Refining a minibinder against the UPF0102 protein CCAX7_44620

The target, from Armatimonadota: MEINRKAVGDAGEADTIAYLESHGYRMVDANVRPFHDMRRGEIDLIGWHGEYLVFIEVKTRRARSASSSLTPAEAVNAPKRRQLLALAEAYLSLHQLDDIPCRFDVVEVIRRRDGSAQITIIPNAFTGDDA

The starting binder, 79 residues long: MLERFLRLKEKSREELEEYIRDLFRSYGVTFSSSGNHARARFDPEKGVFYLFLKKGNRTHLFRLSPDRIEERVIKFLKQ

A model of the two together, with the target as the first chain:
């Protein structure tokens, strides 16, 4: 499987991928549209972490505010969770990936005025019960 | 018991979900408003289930043949 495919959108996304790889992820795909329909959404990043296939949502925010931490509930709302679940199921079907534990992570990217970024990985970031 | 669910529709899905929830309970895992979940969706064309399991903050998705469901649920609960 090719890593850092040409589907990688920009330098910020490339930096996020490099950060994930330095933390034990093996990245395999980006900006994936399993339904081939812009209205049904896309999966930002996909990678392996141990035996897990991980579907990753990237949330970019500007510089530190009074609240600097991101909870899973604040990162992904119920409609987005349902959308991501449907996208993940379509991906698994398209690639016939059976009996593999999959999970959903969030990566928070906080951009500062000087152009630097703070990247935080939030494993198992799905909360709420609409799935 | 799981084989009986292969030919059923919405009703079979609910029965499988309740069976899985009973497995959770047998490992001391209860269901609260926000903590734990088990959902199952059957794809009759491919003969597979999509199984979504949540215990506390751990959430797993699997695409499984029916004969793999119980073992995977038990492994998930033992982690």
């Amino acid at each position: 499987m090719e890593i850092n495919r040409k589907a990688v959108g920009d330098a910020g996304e490339a930096d996020t991928i490099a950060y994930l790889e330095s933390h034990g992820y093996r990245m395999v795909d980006a900006n994936v549209r399993p339904f081939h329909d812009m209205r049904r959404g896309e999966i930002d990043l996909i990678g392996w972490h141990g035996e897990y296939l991980v579907f990753i949502e990237v949330k970019t925010r500007r510089a530190r505010s009074a609240s600097s931490s991101l909870t899973p509930a604040e990162a992904v709302n119920a409609p987005k969770r349902r959308q991501l679940l449907a996208l993940a199921e379509a991906y698994l079907s398209l690639h016939q990936l059976d009996d593999i534990p999959c999970r959903f992570d969030v990566v928070e990217v906080i951009r500062r005025r000087d152009g630097s970024a703070q990247i935080t990985i939030i494993p198992n970031a799905f909360t709420g019960d609409d799935a | 018991m799981l084989e009986r669910f292969l030919r059923l529709k919405e009703k079979s899905r609910e029965e499988l979900e309740e069976y899985i929830r009973d497995l959770f309970r047998s490992y001391g895992v209860t269901f609260s408003s926000s903590g734990n979940h088990a959902r199952a969706r059957f794809d009759p064309e491919k003969g597979v289930f999509y199984l979504f399991l949540k215990k506390g903050n751990r959430t797993h998705l699997f695409r499984l043949s029916p004969d793999r469901i119980e073992e995977r649920v038990i492994k998930f609960l033992k982690q």

The site spanned a target helix (L85 to S93), a mostly acidic or nonpolar stretch running from D98 into a strand at C102 to F104, nearby Y52, and a tail from N124 to A131. The binder met it with three strands and a helix, its third strand pairing with the target's backbone. All structures and outcomes here are predictions, with no measured affinities behind them. Each trial made two swaps in the parent, the best binder so far.

Trial 1 made H37Y and R63I, and the takeaway was that predicted binding deteriorated sharply. No reliable complex emerged. Binder R63 had packed on target L92 and S93, formed a salt bridge with D98 and paired its backbone with D99, while binder H37 had hydrogen-bonded to target D129. Isoleucine cannot form a salt bridge, but either swap could have been responsible.

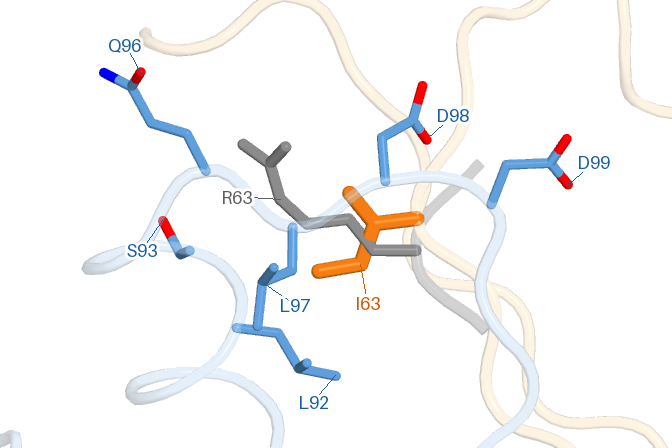
R63I near target L92, S93, D98 and D99, with the old side chain gray, the new one orange and target residues blue. In every panel, a dashed line is a polar contact in that particular model; the text counts only contacts that most of the models share.

When R39K and N57G were applied in trial 2, predicted binding went down. Binder position 39 lost its faint contact with target D129 and A131, and position 57 still grazed target N124. Such marginal contacts did not explain the drop.

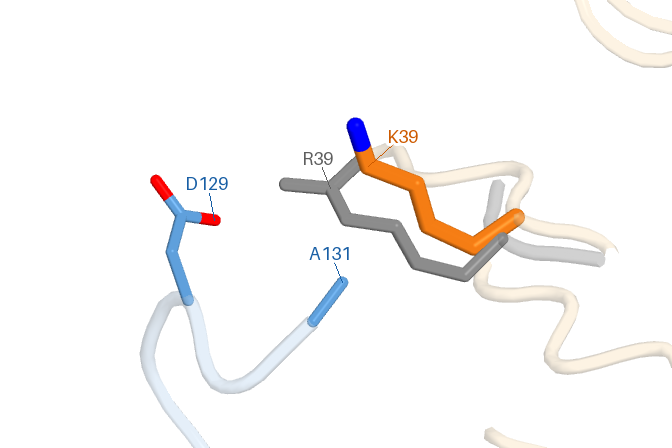
R39K beside target D129 and A131.

Engineered into the parent in trial 3, R39G and R41K preserved predicted binding. Binder K41 kept the salt bridge to target E89 and also packed against it, suggesting that either positive side chain could serve. Glycine gave up the faint contacts at 39. With no gain, the parent stayed.

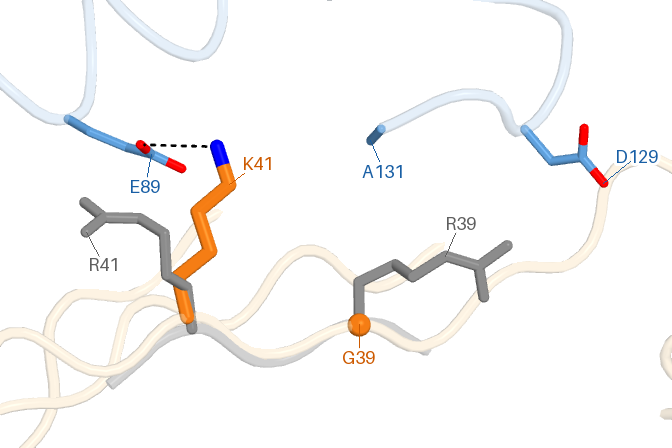
R41K and R39G with target E89, D129 and A131.

Introduced in trial 4, H60M and R63Y were a major setback for predicted binding. The complex could not be modelled with confidence. Binder H60 had rested on target Y52. Tyrosine at 63 offered bulk for target L92 but no positive charge for D98, one possible cause.

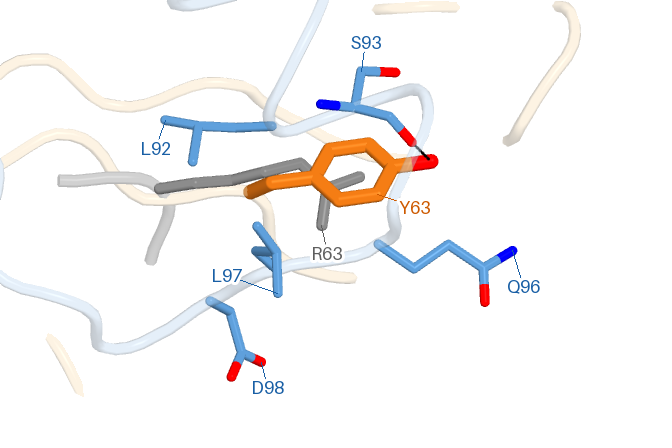
R63Y among target L92, S93, Q96, L97 and D98.

In trial 5, the effect of Y50R and T59Y on predicted binding was a large reduction. The binder's placement became uncertain. Its Y50 had packed on target E89, and its T59 backbone had hydrogen-bonded to target N124. Arginine might have suited E89, but any benefit was hidden, perhaps because a large ring at 59 crowded the tail.

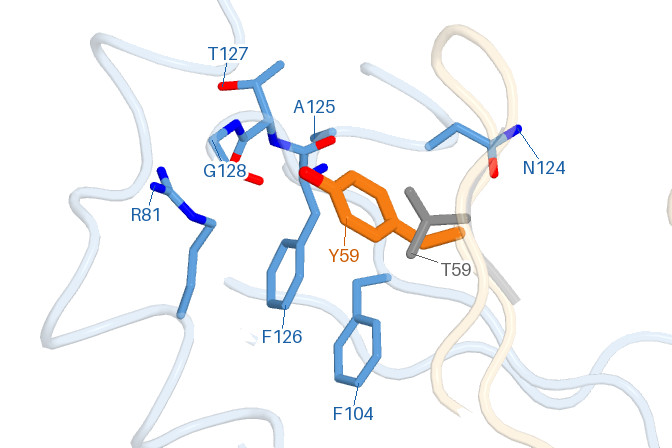
T59Y laid onto the parent's pose, near target F104 and N124 to G128.

With R39K and L64M in trial 6, the predicted interaction suffered badly. No dependable pose remained. Binder L64 had packed on target D99. Flexible methionine may have fitted less well than branched leucine, though R39K had also featured in an earlier loss.

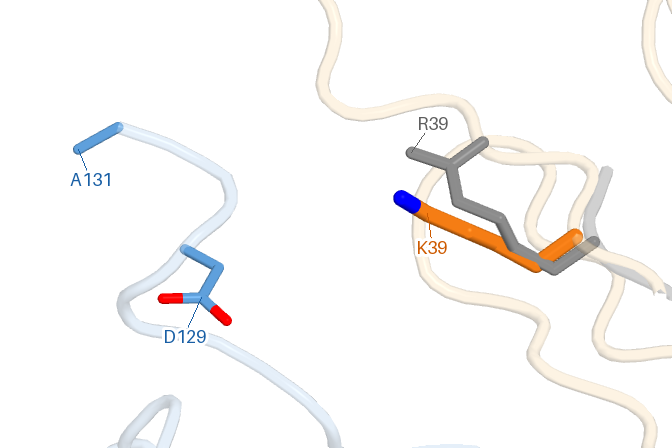
R39K with target D129 and A131.

For R39K and F62D in trial 7, the takeaway was a steep deterioration in predicted binding. The model found no convincing arrangement. Binder F62 had covered target I100 and P101. Aspartate removed that nonpolar surface and brought a negative charge near target D99, a plausible double penalty.

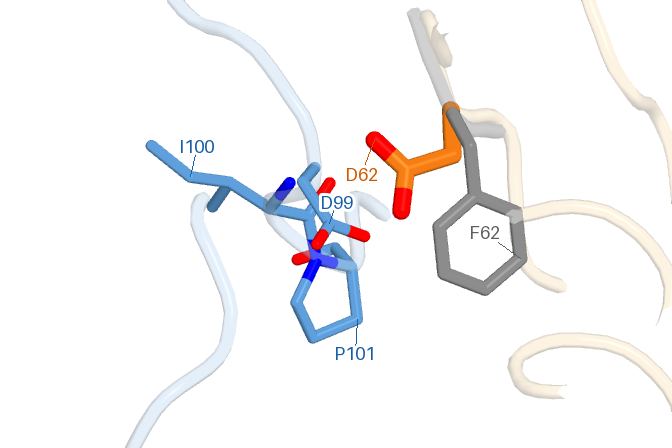
F62D laid onto the parent's pose, beside target D99, I100 and P101.

Applying S33R and L64Y in trial 8 sent predicted binding far down. The pose was again unreliable. Binder S33 had only skimmed target D129, whereas L64 had sat against target D99, where a rigid ring may have fitted poorly.

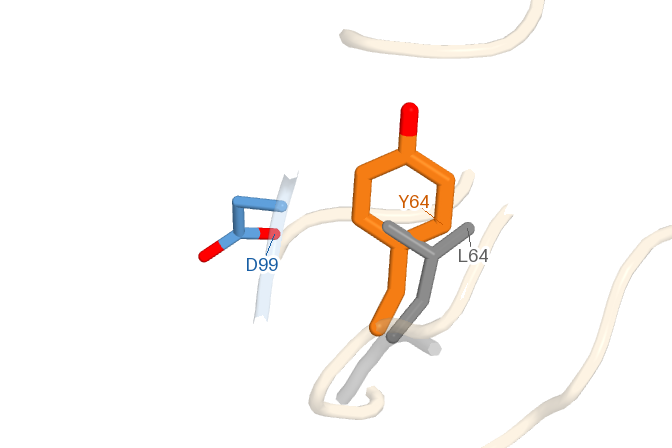
L64Y next to target D99.

Built into the parent in trial 9, R63M and R68H greatly loosened predicted binding. No trustworthy complex formed. The binder's arginines had made salt bridges with target D98 and D99, respectively. Methionine is neutral and histidine mostly so, which probably left this acidic loop short of partners.

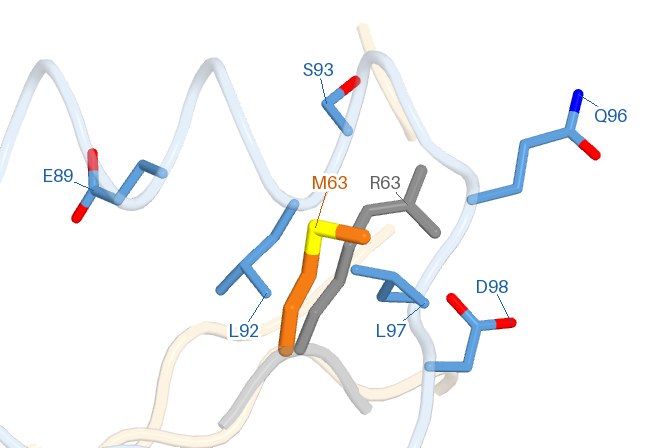
R63M near target E89, L92, S93 and D98.

In trial 10, K54Y and R72L were a severe setback for predicted binding. The docking was left unresolved. Binder K54 had only brushed target F126 to G128, but R72 had held target D99 through packing, a salt bridge and a hydrogen bond to its backbone. Leucine's side chain could supply neither polar interaction, making it the likelier culprit.

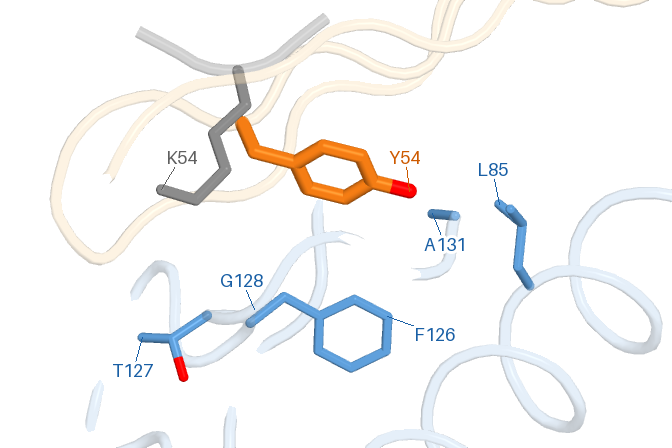
K54Y laid onto the parent's pose, near target L85, F126 to G128 and A131.

The effect of K54M and L64K in trial 11 was a sharp reduction in predicted binding. Lysine at binder position 64 might have paired with target D99, yet no credible pose appeared. Leucine's shape may have mattered more than added charge, although the swap at 54 clouded that reading.

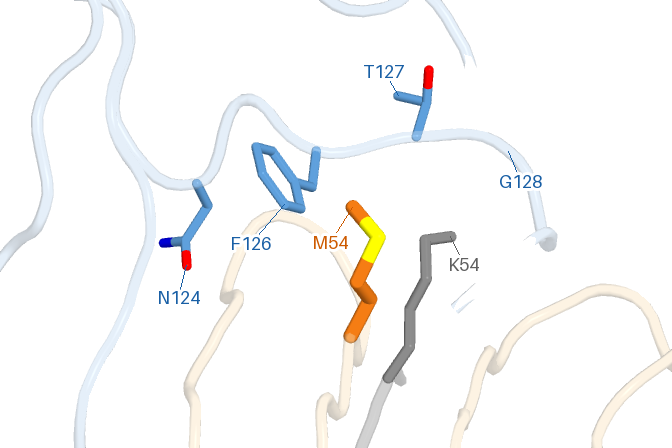
K54M laid onto the parent's pose, near target N124 and F126 to G128.

The predicted interaction suffered with R41E and N57K in trial 12. Binder E41 put a negative charge close to target E89, replacing a salt bridge with likely repulsion. K57 remained at the fringe of target N124. Alongside trial 3, this suggested that position 41 preferred a positive charge.

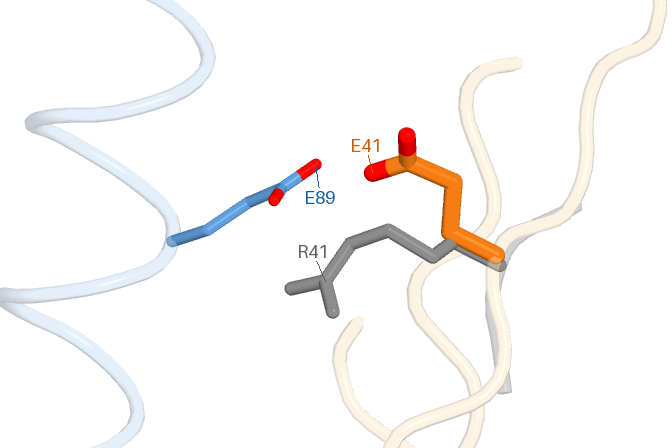
R41E facing target E89.

Trial 13 brought Y50M and R58K, and predicted binding deteriorated greatly. The binder had no well-defined placement. Its R58 had scarcely reached target N124 and lysine kept the charge, so losing the Y50 ring against target E89 seemed the more probable cause.

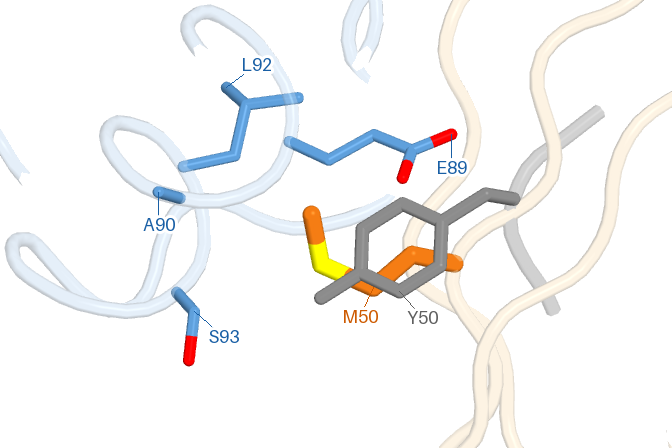
Y50M beside target E89, A90, L92 and S93.

When R58E and T59S were applied in trial 14, predicted binding went up substantially. Binder E58 still only grazed target N124, and S59 kept the backbone hydrogen bond to it, so the contacts did not account for the gain. Smaller serine may have sat more easily by the tail, or the charge reversal may have helped. Both swaps entered the new parent.

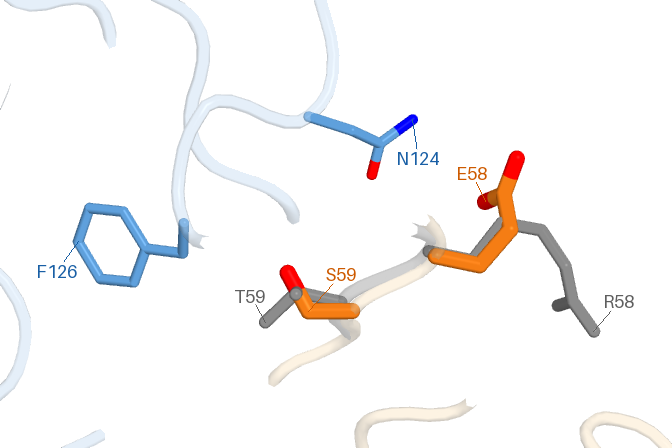
T59S and R58E near target N124 and F126.

Engineered into this parent in trial 15, L61F and L64N loosened predicted binding considerably. Binder L61 had nestled among target L85, A88, E89, L92 and F104. Phenylalanine kept the backbone pairing with target C102 and reached target F55 and R103, but left E89, while binder N64 hardly met target D99. Binder K75 and Q79 gained polar contacts with target E51 and Y52, but binder H37 and F52 lost packing on the tail. The larger ring may have shifted the binder, trading old contacts for new.

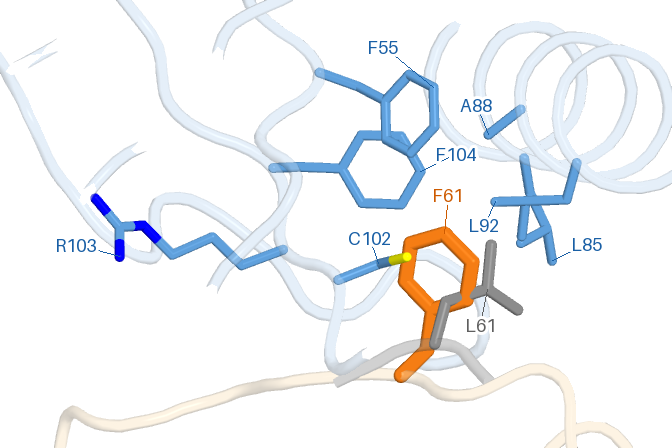
L61F among target F55, L85, A88, L92 and C102 to F104.

Introduced in trial 16, F62E and R68M were a heavy setback for predicted binding. No secure pose was found. The binder lost its ring over target I100 and P101 and its R68 salt bridge to target D99. As in trial 7, an acid beside an acidic loop looked a poor match.

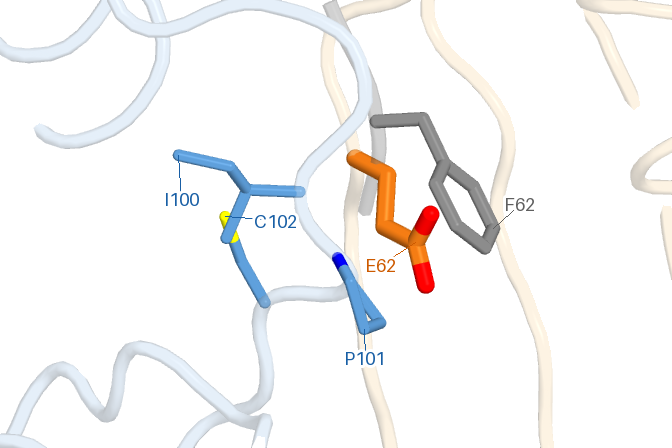
F62E laid onto the parent's pose, beside target I100, P101 and C102.

In trial 17, the effect of Y50I and H60T on predicted binding was a large reduction. Binder I50 still packed on target E89, while T60 exchanged packing on target Y52 for a hydrogen bond to the target's C102 backbone. The binder's K75 and Q79 contacts appeared again, and its R63 packed on target D98. However, binder L61 lost target L85 and E89, suggesting a poorer seat against the helix.

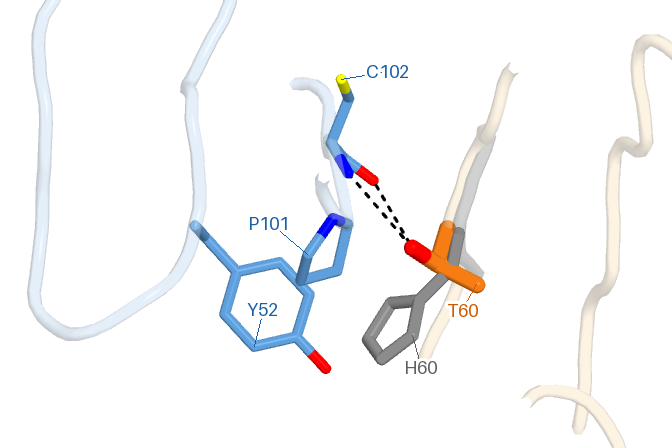
H60T with target Y52, P101 and C102.

The predicted interaction benefited from H60T and F62Y in trial 18. Binder T60 packed on target Y52 and P101, and Y62 kept target I100 and P101 while extending to D99. Binder S59 gained a further hydrogen bond to target N124, though binder L61 lost target A88 and binder R72 lost its bond to the D99 backbone. Keeping a ring while broadening coverage of the loop may have helped. Both swaps were carried forward, and threonine at 60 now looked an unlikely sole cause of the previous loss.

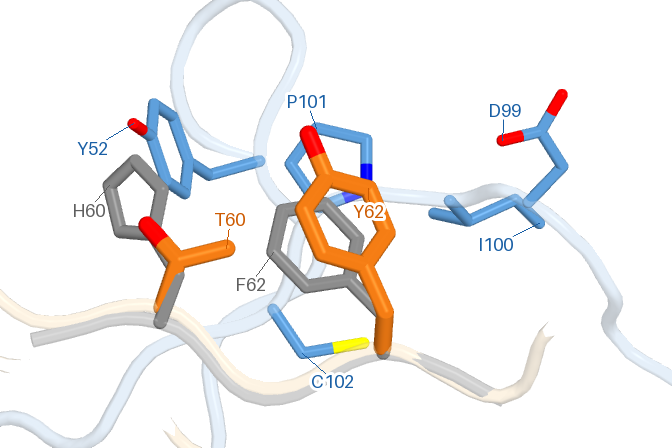
H60T and F62Y with target Y52 and D99 to C102.

For H37R and Y50I in trial 19, the takeaway was that predicted binding deteriorated. Binder H37 had by then only skimmed target D130 and A131, and arginine made no lasting contact. Binder I50 packed on target E89, but binder L61 lost that contact, as in trial 17. Binder F52 also left target F126, and binder S59 traded its added hydrogen bond to target N124 for packing on T127. The recurrence hinted that tyrosine at 50 helped seat the binder.

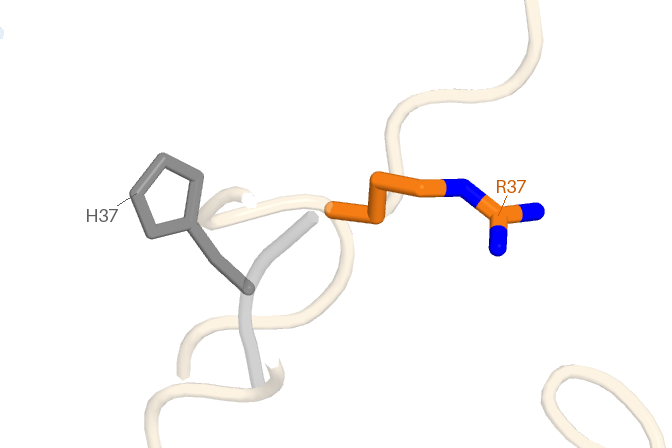
H37R, with the parent laid onto the new pose and no target residue close enough to draw.

The best design came from trial 18 and carried R58E, T59S, H60T and F62Y. It was predicted to bind far better than the start, with a confidently modelled interface.

Its sequence: MLERFLRLKEKSREELEEYIRDLFRSYGVTFSSSGNHARARFDPEKGVFYLFLKKGNESTLYRLSPDRIEERVIKFLKQ

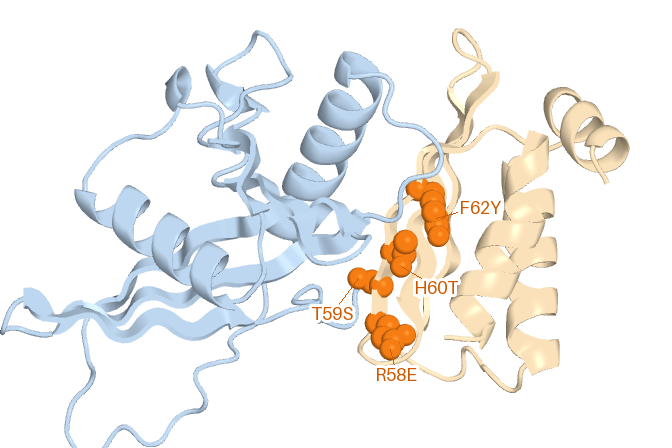
The final complex, with the target pale blue, the binder pale orange and the changed side chains as orange spheres.

Because the swaps came in pairs, the lessons for single positions remained inferences. The predictions favored a binder whose third strand paired with target C102 and D99, with leucine at 61 against target L85, L92 and F104, an aromatic ring at 62 over target I100 and P101, and leucine at 64 against target D99. They favored positive side chains facing the target's acids: arginine at 63 for D98, arginines at 68 and 72 for D99, and arginine or lysine at 41 for E89, with tyrosine at 50 alongside. Near target N124 and Y52, they favored small hydroxyl side chains at 59 and 60, together with glutamate at 58. They argued against acids at 41 or 62, large rings at 59 or 61, replacing Y50 or L64, and neutralizing the arginines around the target's acidic loop.